Biochemist: The target is an HTH asnC-type domain-containing protein: MKETQILDDLDINLIAILRKDGRAPVAKLSQILGVSRGTVQNRLDRLLSSGAILGFTIRAHHEVEQNLIKAVMMIEVAGKSTSQVIQKLRGLPELTHLHTTNGAWDLVANIQTTTLTEFDRVLRMVRMTPGVINSETSILLSSI

The starting minibinder is: SAKAVKKRIVRNFARLFDYFSEIRDNPKEEAEIYVEKAERLIRETREIFERHYSFFSGEEQNFVEFLLKAFAELAEKLRRAKNQ

Predicted structure:
Amino acid sequence: MKETQILDDLDINLIAILRKDGRAPVAKLSQILGVSRGTVQNRLDRLLSSGAILGFTIRAHHEVEQNLIKAVMMIEVAGKSTSQVIQKLRGLPELTHLHTTNGAWDLVANIQTTTLTEFDRVLRMVRMTPGVINSETSILLSSI
Amino acid sequence: SAKAVKKRIVRNFARLFDYFSEIRDNPKEEAEIYVEKAERLIRETREIFERHYSFFSGEEQNFVEFLLKAFAELAEKLRRAKNQ
């Protein structure tokens, strides 16, 4: 978002409904929010174009998502390189989340790929990123 | 314990990626050592998993089996790339 104070109550409520039902039709949104269908469509278009809504996704049952490789990577970064490394790593779609941390490591990344070959490639790209001193990766087996 | 076994398997998977990096980054002669290490580690990890199979949930069993097969295939691919 380019401006910090652009969301009004209608925007907030529209987003809240869509978080629970991303397929909610415009007619339903119009009814719930008490505004015209045109207003809903214009607001939704604006929220998508401005980046207030980044996009829509699905959650699928584990049986559909078989063969996903998930991991947590701990990353140590040279003291002055953190913002540069973050910017580079955000360009990797396989890193589904990237977090700063307070401790022996500087960053924590969640990695998800569909093949081992792609997973290995992502590990190499992180390790080769200028400013990355060290990394340690733990493949996630499932909930314990 | 089940916790210790699972930690060992996850650590072995991490070590396999290090061996694969060495295979790719080294000439054929040095890479052959790491291919052998990777193949041995895959076999050792499969033996640990099979010995303690009941420690793993069905989901975990399927996932570990998938990864072991994938690691074996990647090791073979890398061996062929180095011209045996």
């Amino acid at each position: 978002m380019k401006e910090t104070q652009i969301l009004d109550d209608l925007d907030i409520n529209l987003i809240a409904i869509l978080r629970k039902d991303g397929r909610a039709p415009v007619a339903k949104l119009s009814q719930i929010l008490g505004v015209s269908r045109g207003t809903v469509q214009n607001r939704l278009d604006r929220l998508l174009s401005s980046g207030a809504i980044l996009g829509f996704t699905i959650r699928a049952h584990h049986e559909v998502e078989q063969n996903l490789i998930k991991a947590v990577m701990m990353i140590e970064v040279a003291g002055k390189s953190t913002s540069q490394v973050i910017q580079k790593l955000r360009g990797l779609p396989e890193l589904t989340h990237l977090h700063t941390t307070n401790g022996a490591w500087d960053l924590v990344a969640n990695i998800q790929t569909t093949t081992l070959t792609e997973f290995d490639r992502v590990l190499r790209m992180v390790r080769m990123t200028p400013g990355v001193i060290n990394s340690e990766t733990s493949i996630l087996l499932s909930s314990i | 314990s089940a916790k210790a076994v699972k930690k060992r398997i996850v650590r072995n998977f991490a070590r396999l990626f290090d061996y694969f990096s060495e295979i790719r980054d080294n000439p054929k002669e040095e890479a052959e050592i790491y291919v052998e290490k990777a193949e041995r580690l895959i076999r050792e990890t499969r033996e640990i998993f099979e010995r303690h199979y009941s420690f793993f949930s069905g989901e975990e069993q399927n996932f570990v089996e998938f990864l072991l097969k994938a690691f074996a295939e990647l090791a073979e691919k890398l061996r062929r790339a180095k011209n045996q």

All structures and outcomes here are computed predictions about the interface, not measurements.

Is predicted binding lost with Leu67Val? The binder's Leu67 rests against the target's Ile69 and Ile139.

Structural biologist: Yes, predicted binding declines. The mutant has no reliable placement on the target, but valine may be too short to reach both isoleucines.

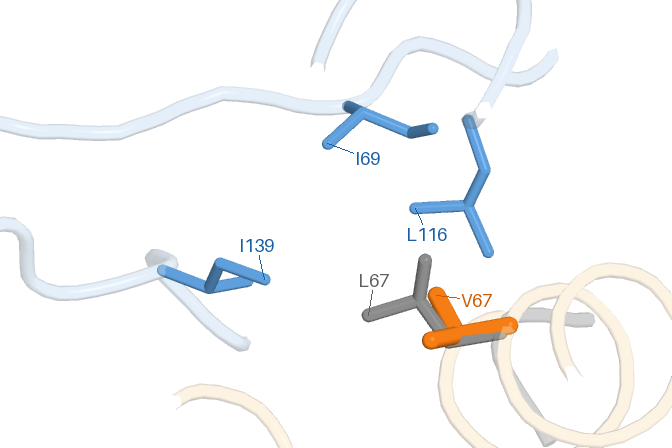
Leu67Val is shown near target Ile69 and Ile139, with the old side chain gray, the new one orange and target residues blue. Each close-up shows one of several predicted models, with close polar atoms joined by dashes; only those that persist from model to model count as bonds in the text.

Biochemist: How does Leu67Phe + Phe71Trp compare with the parent sequence? It alters that same leucine and a phenylalanine touching target Leu116.

Structural biologist: It is predicted to underperform. Its binding mode is uncertain; the larger rings may crowd the interface, though neither can be blamed alone.

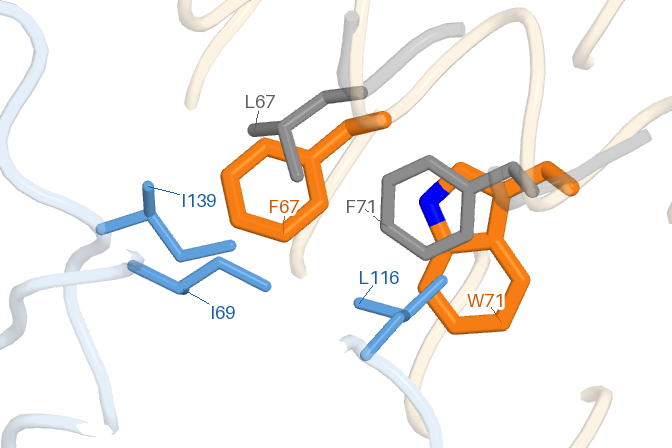
Leu67Phe + Phe71Trp is overlaid on the parent's pose beside target Ile69, Leu116 and Ile139.

Biochemist: Binder Arg24 forms a salt bridge with target Asp120 and lies against the like-charged target Arg124. Would Arg24Glu be expected to bind less well?

Structural biologist: Yes, weaker binding is predicted. No dependable complex emerges, but glutamate would presumably turn attraction to Asp120 into repulsion.

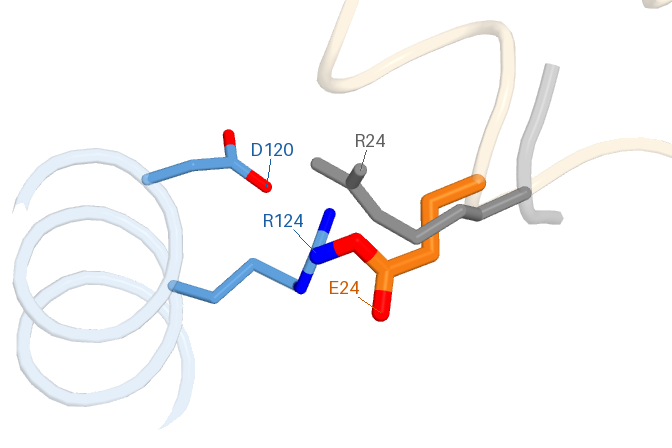
Arg24Glu is shown with target Asp120 and Arg124.

Biochemist: Imagine Phe17Asn + Leu74Ile. Binder Phe17 contacts target Leu116, Phe119, Asp120, Leu123 and Ile139, while Leu74 also meets that Leu116. How would computed affinity compare?

Structural biologist: Predicted affinity is lower, and the contacts are unresolved. Removing a ring from such a hydrophobic patch is a plausible cause, although the replacements aren't separated.

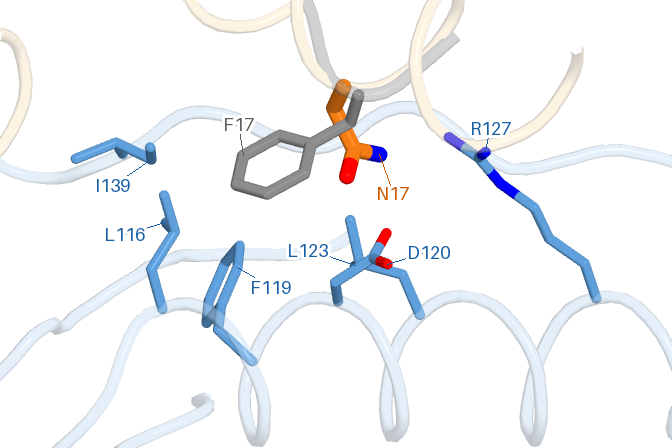
Phe17Asn is overlaid on the parent's pose near target Leu116, Phe119 and Leu123.

Biochemist: Is predicted binding lost with Lys6Met? That lysine leans on target Leu141.

Structural biologist: Yes, modelled binding declines. Methionine would seem compatible with leucine, and without a trustworthy pose the cause remains unclear.

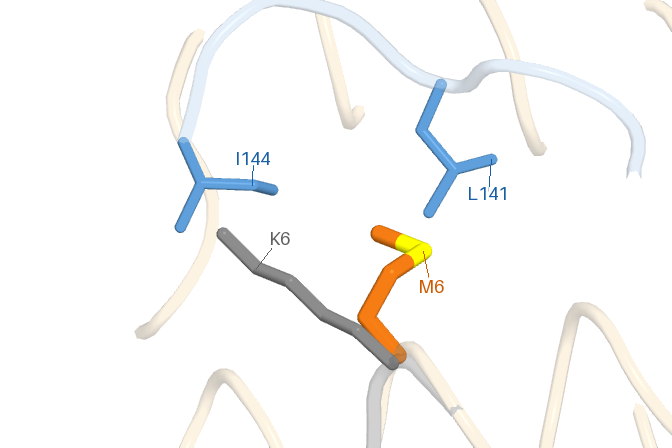
Lys6Met is overlaid on the parent's pose beside target Leu141 and Ile144.

Biochemist: Evaluate Phe13Ile, which replaces a ring touching target Ile139.

Structural biologist: It probably underperforms the parent sequence. The mutant can't be positioned with confidence, but a shorter, branched side chain may not cover Ile139 as the ring does.

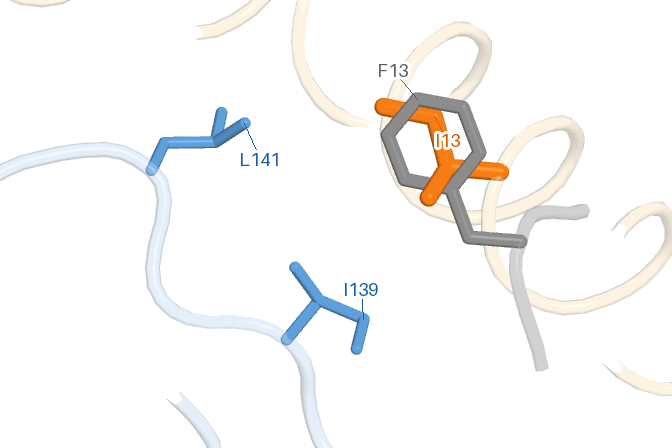
Phe13Ile is shown with target Ile139 and Leu141.

Biochemist: Binder Phe63 sits against target Ile69, Ile139 and Leu141. Would you expect Phe63Lys to bind less well?

Structural biologist: No, far better binding is predicted, and this becomes the parent sequence. Lys63 still touches Leu141 and hydrogen-bonds to the backbone of target Gln66 and Leu68. Lysine probably suits this edge of the hydrophobic patch because its carbon chain can pack while its amino group reaches the loop's carbonyls.

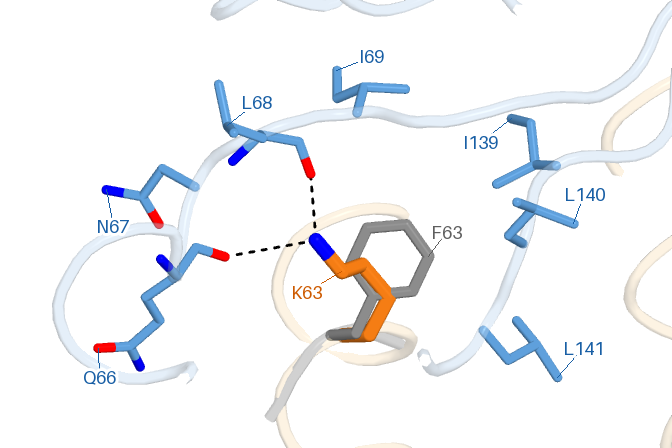
Phe63Lys is shown with target Gln66, Leu68, Ile69, Ile139 and Leu141.

Biochemist: Imagine Lys63Leu, replacing the lysine that bonds to that loop. How would predicted affinity compare?

Structural biologist: Computed affinity is lower. Leucine keeps the contact with target Leu141 but cannot make the backbone bonds, which suggests they matter. Elsewhere, binder Glu59 loses a hydrogen bond to the backbone of target Ser143, while binder Glu60 gains one to target Ser142.

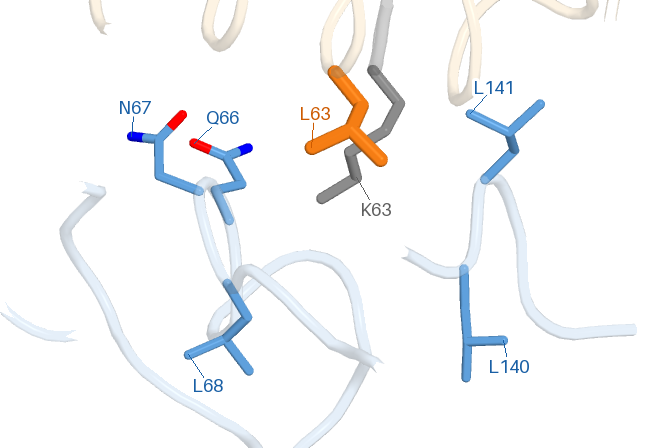
Lys63Leu is shown with target Gln66, Leu68 and Leu141.

Biochemist: Is modelled binding lost with Glu60Gln? In the parent sequence, this glutamate lies against target Leu141.

Structural biologist: No, it's predicted to be preserved. Glutamine keeps that contact and adds a hydrogen bond to target Ser142 without evident benefit, so the charge seems dispensable. The parent sequence retains Glu60.

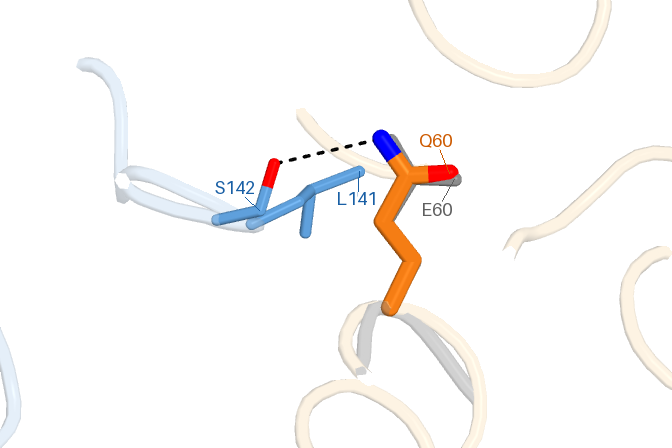
Glu60Gln is shown with target Leu141 and Ser142.

Biochemist: Evaluate Leu74Tyr. The leucine currently touches target Leu116 and Asp120.

Structural biologist: It is predicted to outperform the parent sequence and is carried forward. Tyrosine keeps both contacts, reaches target Thr117 and hydrogen-bonds to Asp120. A ring tipped with a hydroxyl seems to suit this partly polar stretch of helix. Binder Val64 also comes against target Leu141, and binder Lys77 gains a hydrogen bond to Thr117.

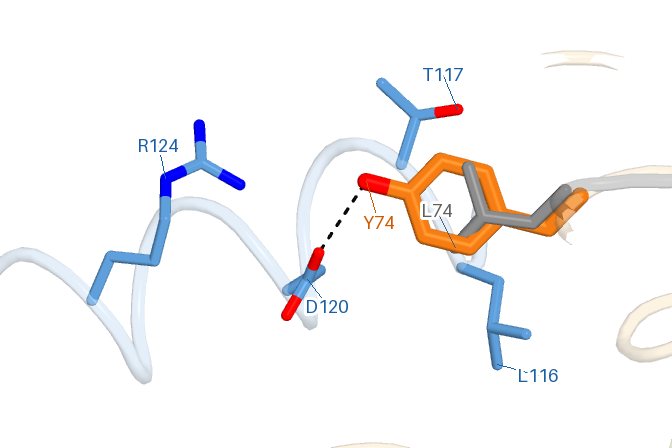
Leu74Tyr is shown with target Leu116, Thr117 and Asp120.

Biochemist: Tyr74Ser keeps a hydroxyl where the tyrosine meets those helix residues. Would it be expected to bind less well?

Structural biologist: Yes, much weaker binding is predicted. Serine only grazes target Leu116 and appears too short to bond to Asp120. Binder Val64, Phe71 and Lys77 lose contacts too, and new ones from binder Lys6 and Asp25 evidently don't compensate.

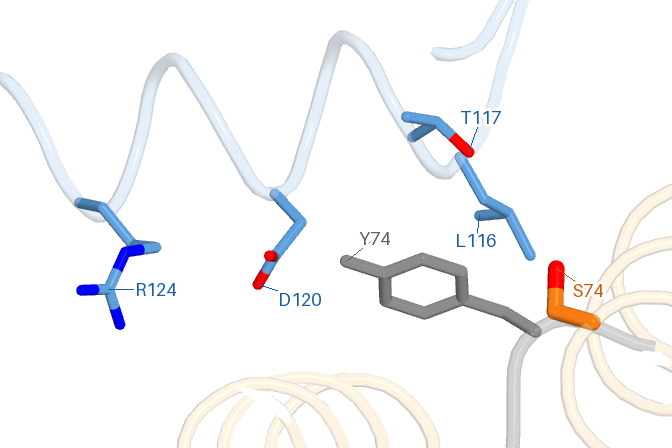
Tyr74Ser is shown beside target Leu116, Thr117 and Asp120.

Biochemist: Picture a mutant differing only by Lys63Arg. The lysine bonds to the target's backbone at Gln66 and Leu68 and touches its Leu141. How would modelled affinity compare?

Structural biologist: Predicted affinity is lower. Arginine makes the same contacts, so those don't explain the decline. Binder Val64 does lose its contact with Leu141, perhaps because the bulkier guanidinium group shifts the fit.

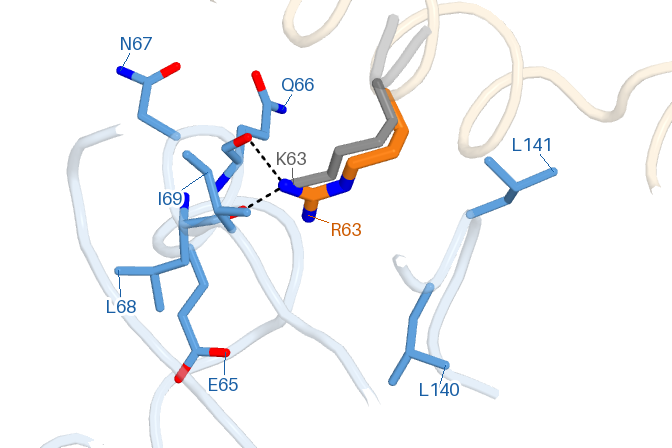
Lys63Arg is shown with target Gln66, Leu68 and Leu141.

Biochemist: Is computed binding lost with Tyr74Arg? The tyrosine covers target Leu116 and Thr117 and bonds to the acidic Asp120.

Structural biologist: Yes, predicted binding falls sharply. Arginine forms a salt bridge with Asp120 but gives up the ring's packing. Binder Arg24, Val64 and Phe71 also lose contacts, although binder Asp25 pairs with target Arg124. Complementary charge apparently cannot substitute for a close fit here.

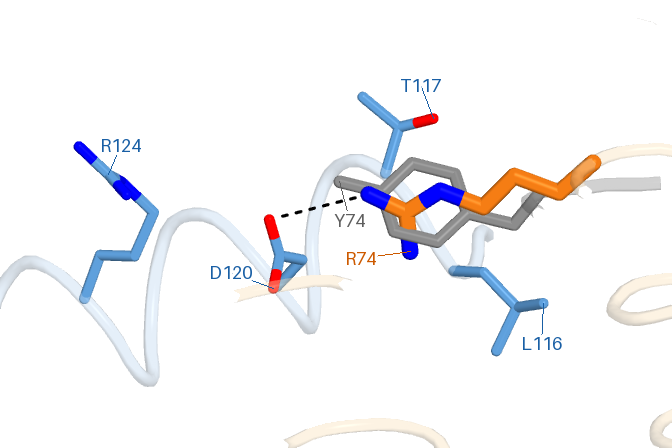
Tyr74Arg is shown with target Leu116, Asp120 and Arg124.

Biochemist: Evaluate Ala14Glu + Phe17Gln. The alanine just brushes target Thr137, while the phenylalanine spans the target's hydrophobic patch from Leu116 to Ile139.

Structural biologist: It probably falls far below the parent sequence. Glu14 hydrogen-bonds to target Ser138, but Gln17 keeps only target Phe119 and Leu123, and binder Val10 and Val64 lose contacts. The missing ring is the likelier cause, though no mutant isolates it.

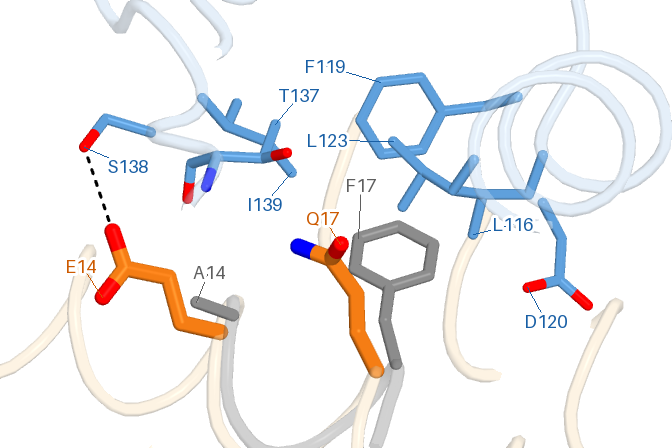
Ala14Glu + Phe17Gln is shown with target Phe119, Leu123, Thr137 and Ser138.

Biochemist: Would you expect Glu60Tyr + Leu67Ser to bind less well? The glutamate touches target Leu141, and the leucine target Ile69 and Ile139.

Structural biologist: Yes, far weaker binding is predicted, with no convincing arrangement of the complex. A small polar serine probably leaves the isoleucines uncovered, consistent with Leu67Val, but the tyrosine may contribute.

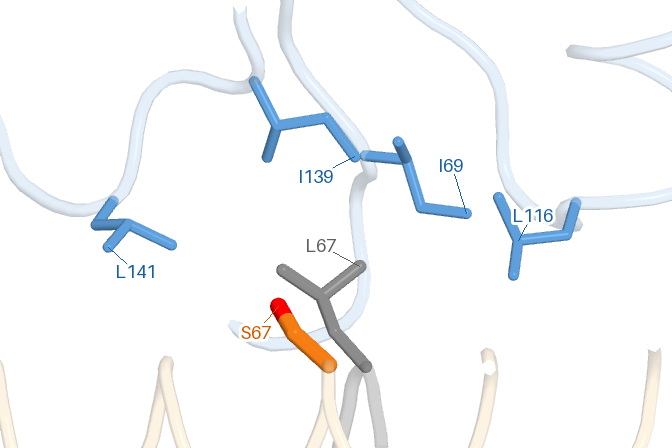
Leu67Ser is shown with target Ile69 and Ile139.

Biochemist: Imagine Arg24Asp, at the arginine that pairs with target Asp120 and rests on target Arg124. How would predicted affinity compare?

Structural biologist: Modelled affinity is lower. Aspartate touches Arg124 and forms a salt bridge with it, but puts negative charge beside Asp120. As with Arg24Glu, repulsion there may outweigh any gain.

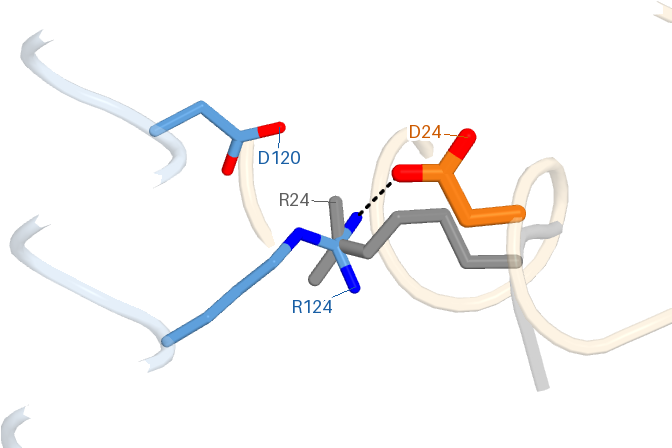
Arg24Asp is shown with target Asp120 and Arg124.

Biochemist: Is modelled binding lost with Arg24Gln + Lys77Glu? This replaces the same arginine and the lysine that hydrogen-bonds to target Thr117.

Structural biologist: No, predicted binding improves, and both replacements are kept. Gln24 hydrogen-bonds to target Asp120 and still touches target Arg124, while Glu77 maintains a bond to Thr117. Arg124 also gains a hydrogen bond with binder Ser21 and a salt bridge with binder Asp25. A neutral amide plausibly suits a spot flanked by opposite charges, but neither replacement can be credited alone.

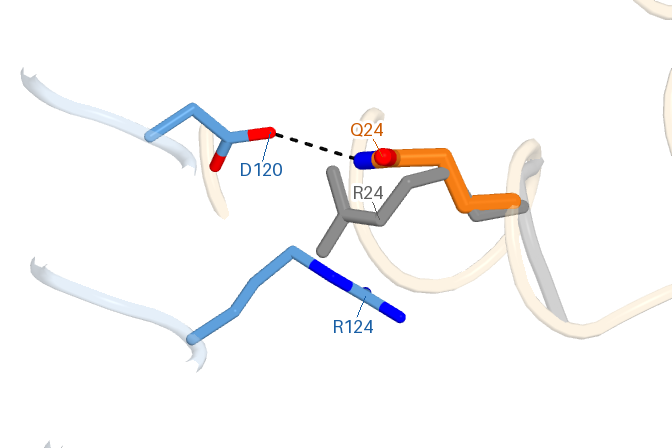
Arg24Gln is shown with target Asp120 and Arg124.

Biochemist: Which sequence ranks highest overall?

Structural biologist: The mutant carrying Arg24Gln + Phe63Lys + Leu74Tyr + Lys77Glu, predicted to bind far better than the start: SAKAVKKRIVRNFARLFDYFSEIQDNPKEEAEIYVEKAERLIRETREIFERHYSFFSGEEQNKVEFLLKAFAEYAEELRRAKNQ

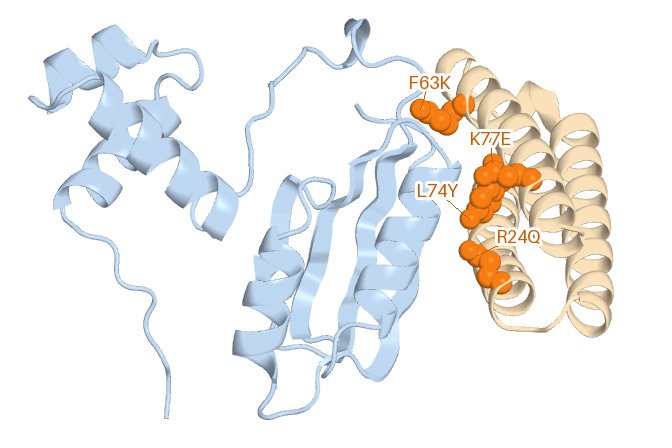
The whole complex shows the target in pale blue and the binder in pale orange, with side chains that differ from the start as orange spheres.

Biochemist: What does this target want from a binder?

Structural biologist: The predictions favor a hydrophobic center with well-placed polar groups around it. Binder Phe13 and Phe17 on the first helix, with Leu67 and Phe71 on the third, cover the patch formed by target Ile69, Leu116, Phe119, Leu123 and Ile139. Phenylalanine is preferred to isoleucine at 13, and leucine to valine at 67; the evidence for 17 and 71 comes only from paired replacements.

Around that center, they favor lysine at binder position 63 to reach the target's loop backbone, and tyrosine at 74 to combine packing with a hydrogen bond to target Asp120. Glutamine at 24 is favored together with glutamate at 77, while position 60 accepts glutamate or glutamine.

They argue against shrinking the central side chains or making them polar, against an acid at 24, and against methionine at 6. Partial imitations also fall short: arginine keeps the charge of Lys63, and serine keeps a hydroxyl in place of Tyr74, yet both are predicted to weaken binding.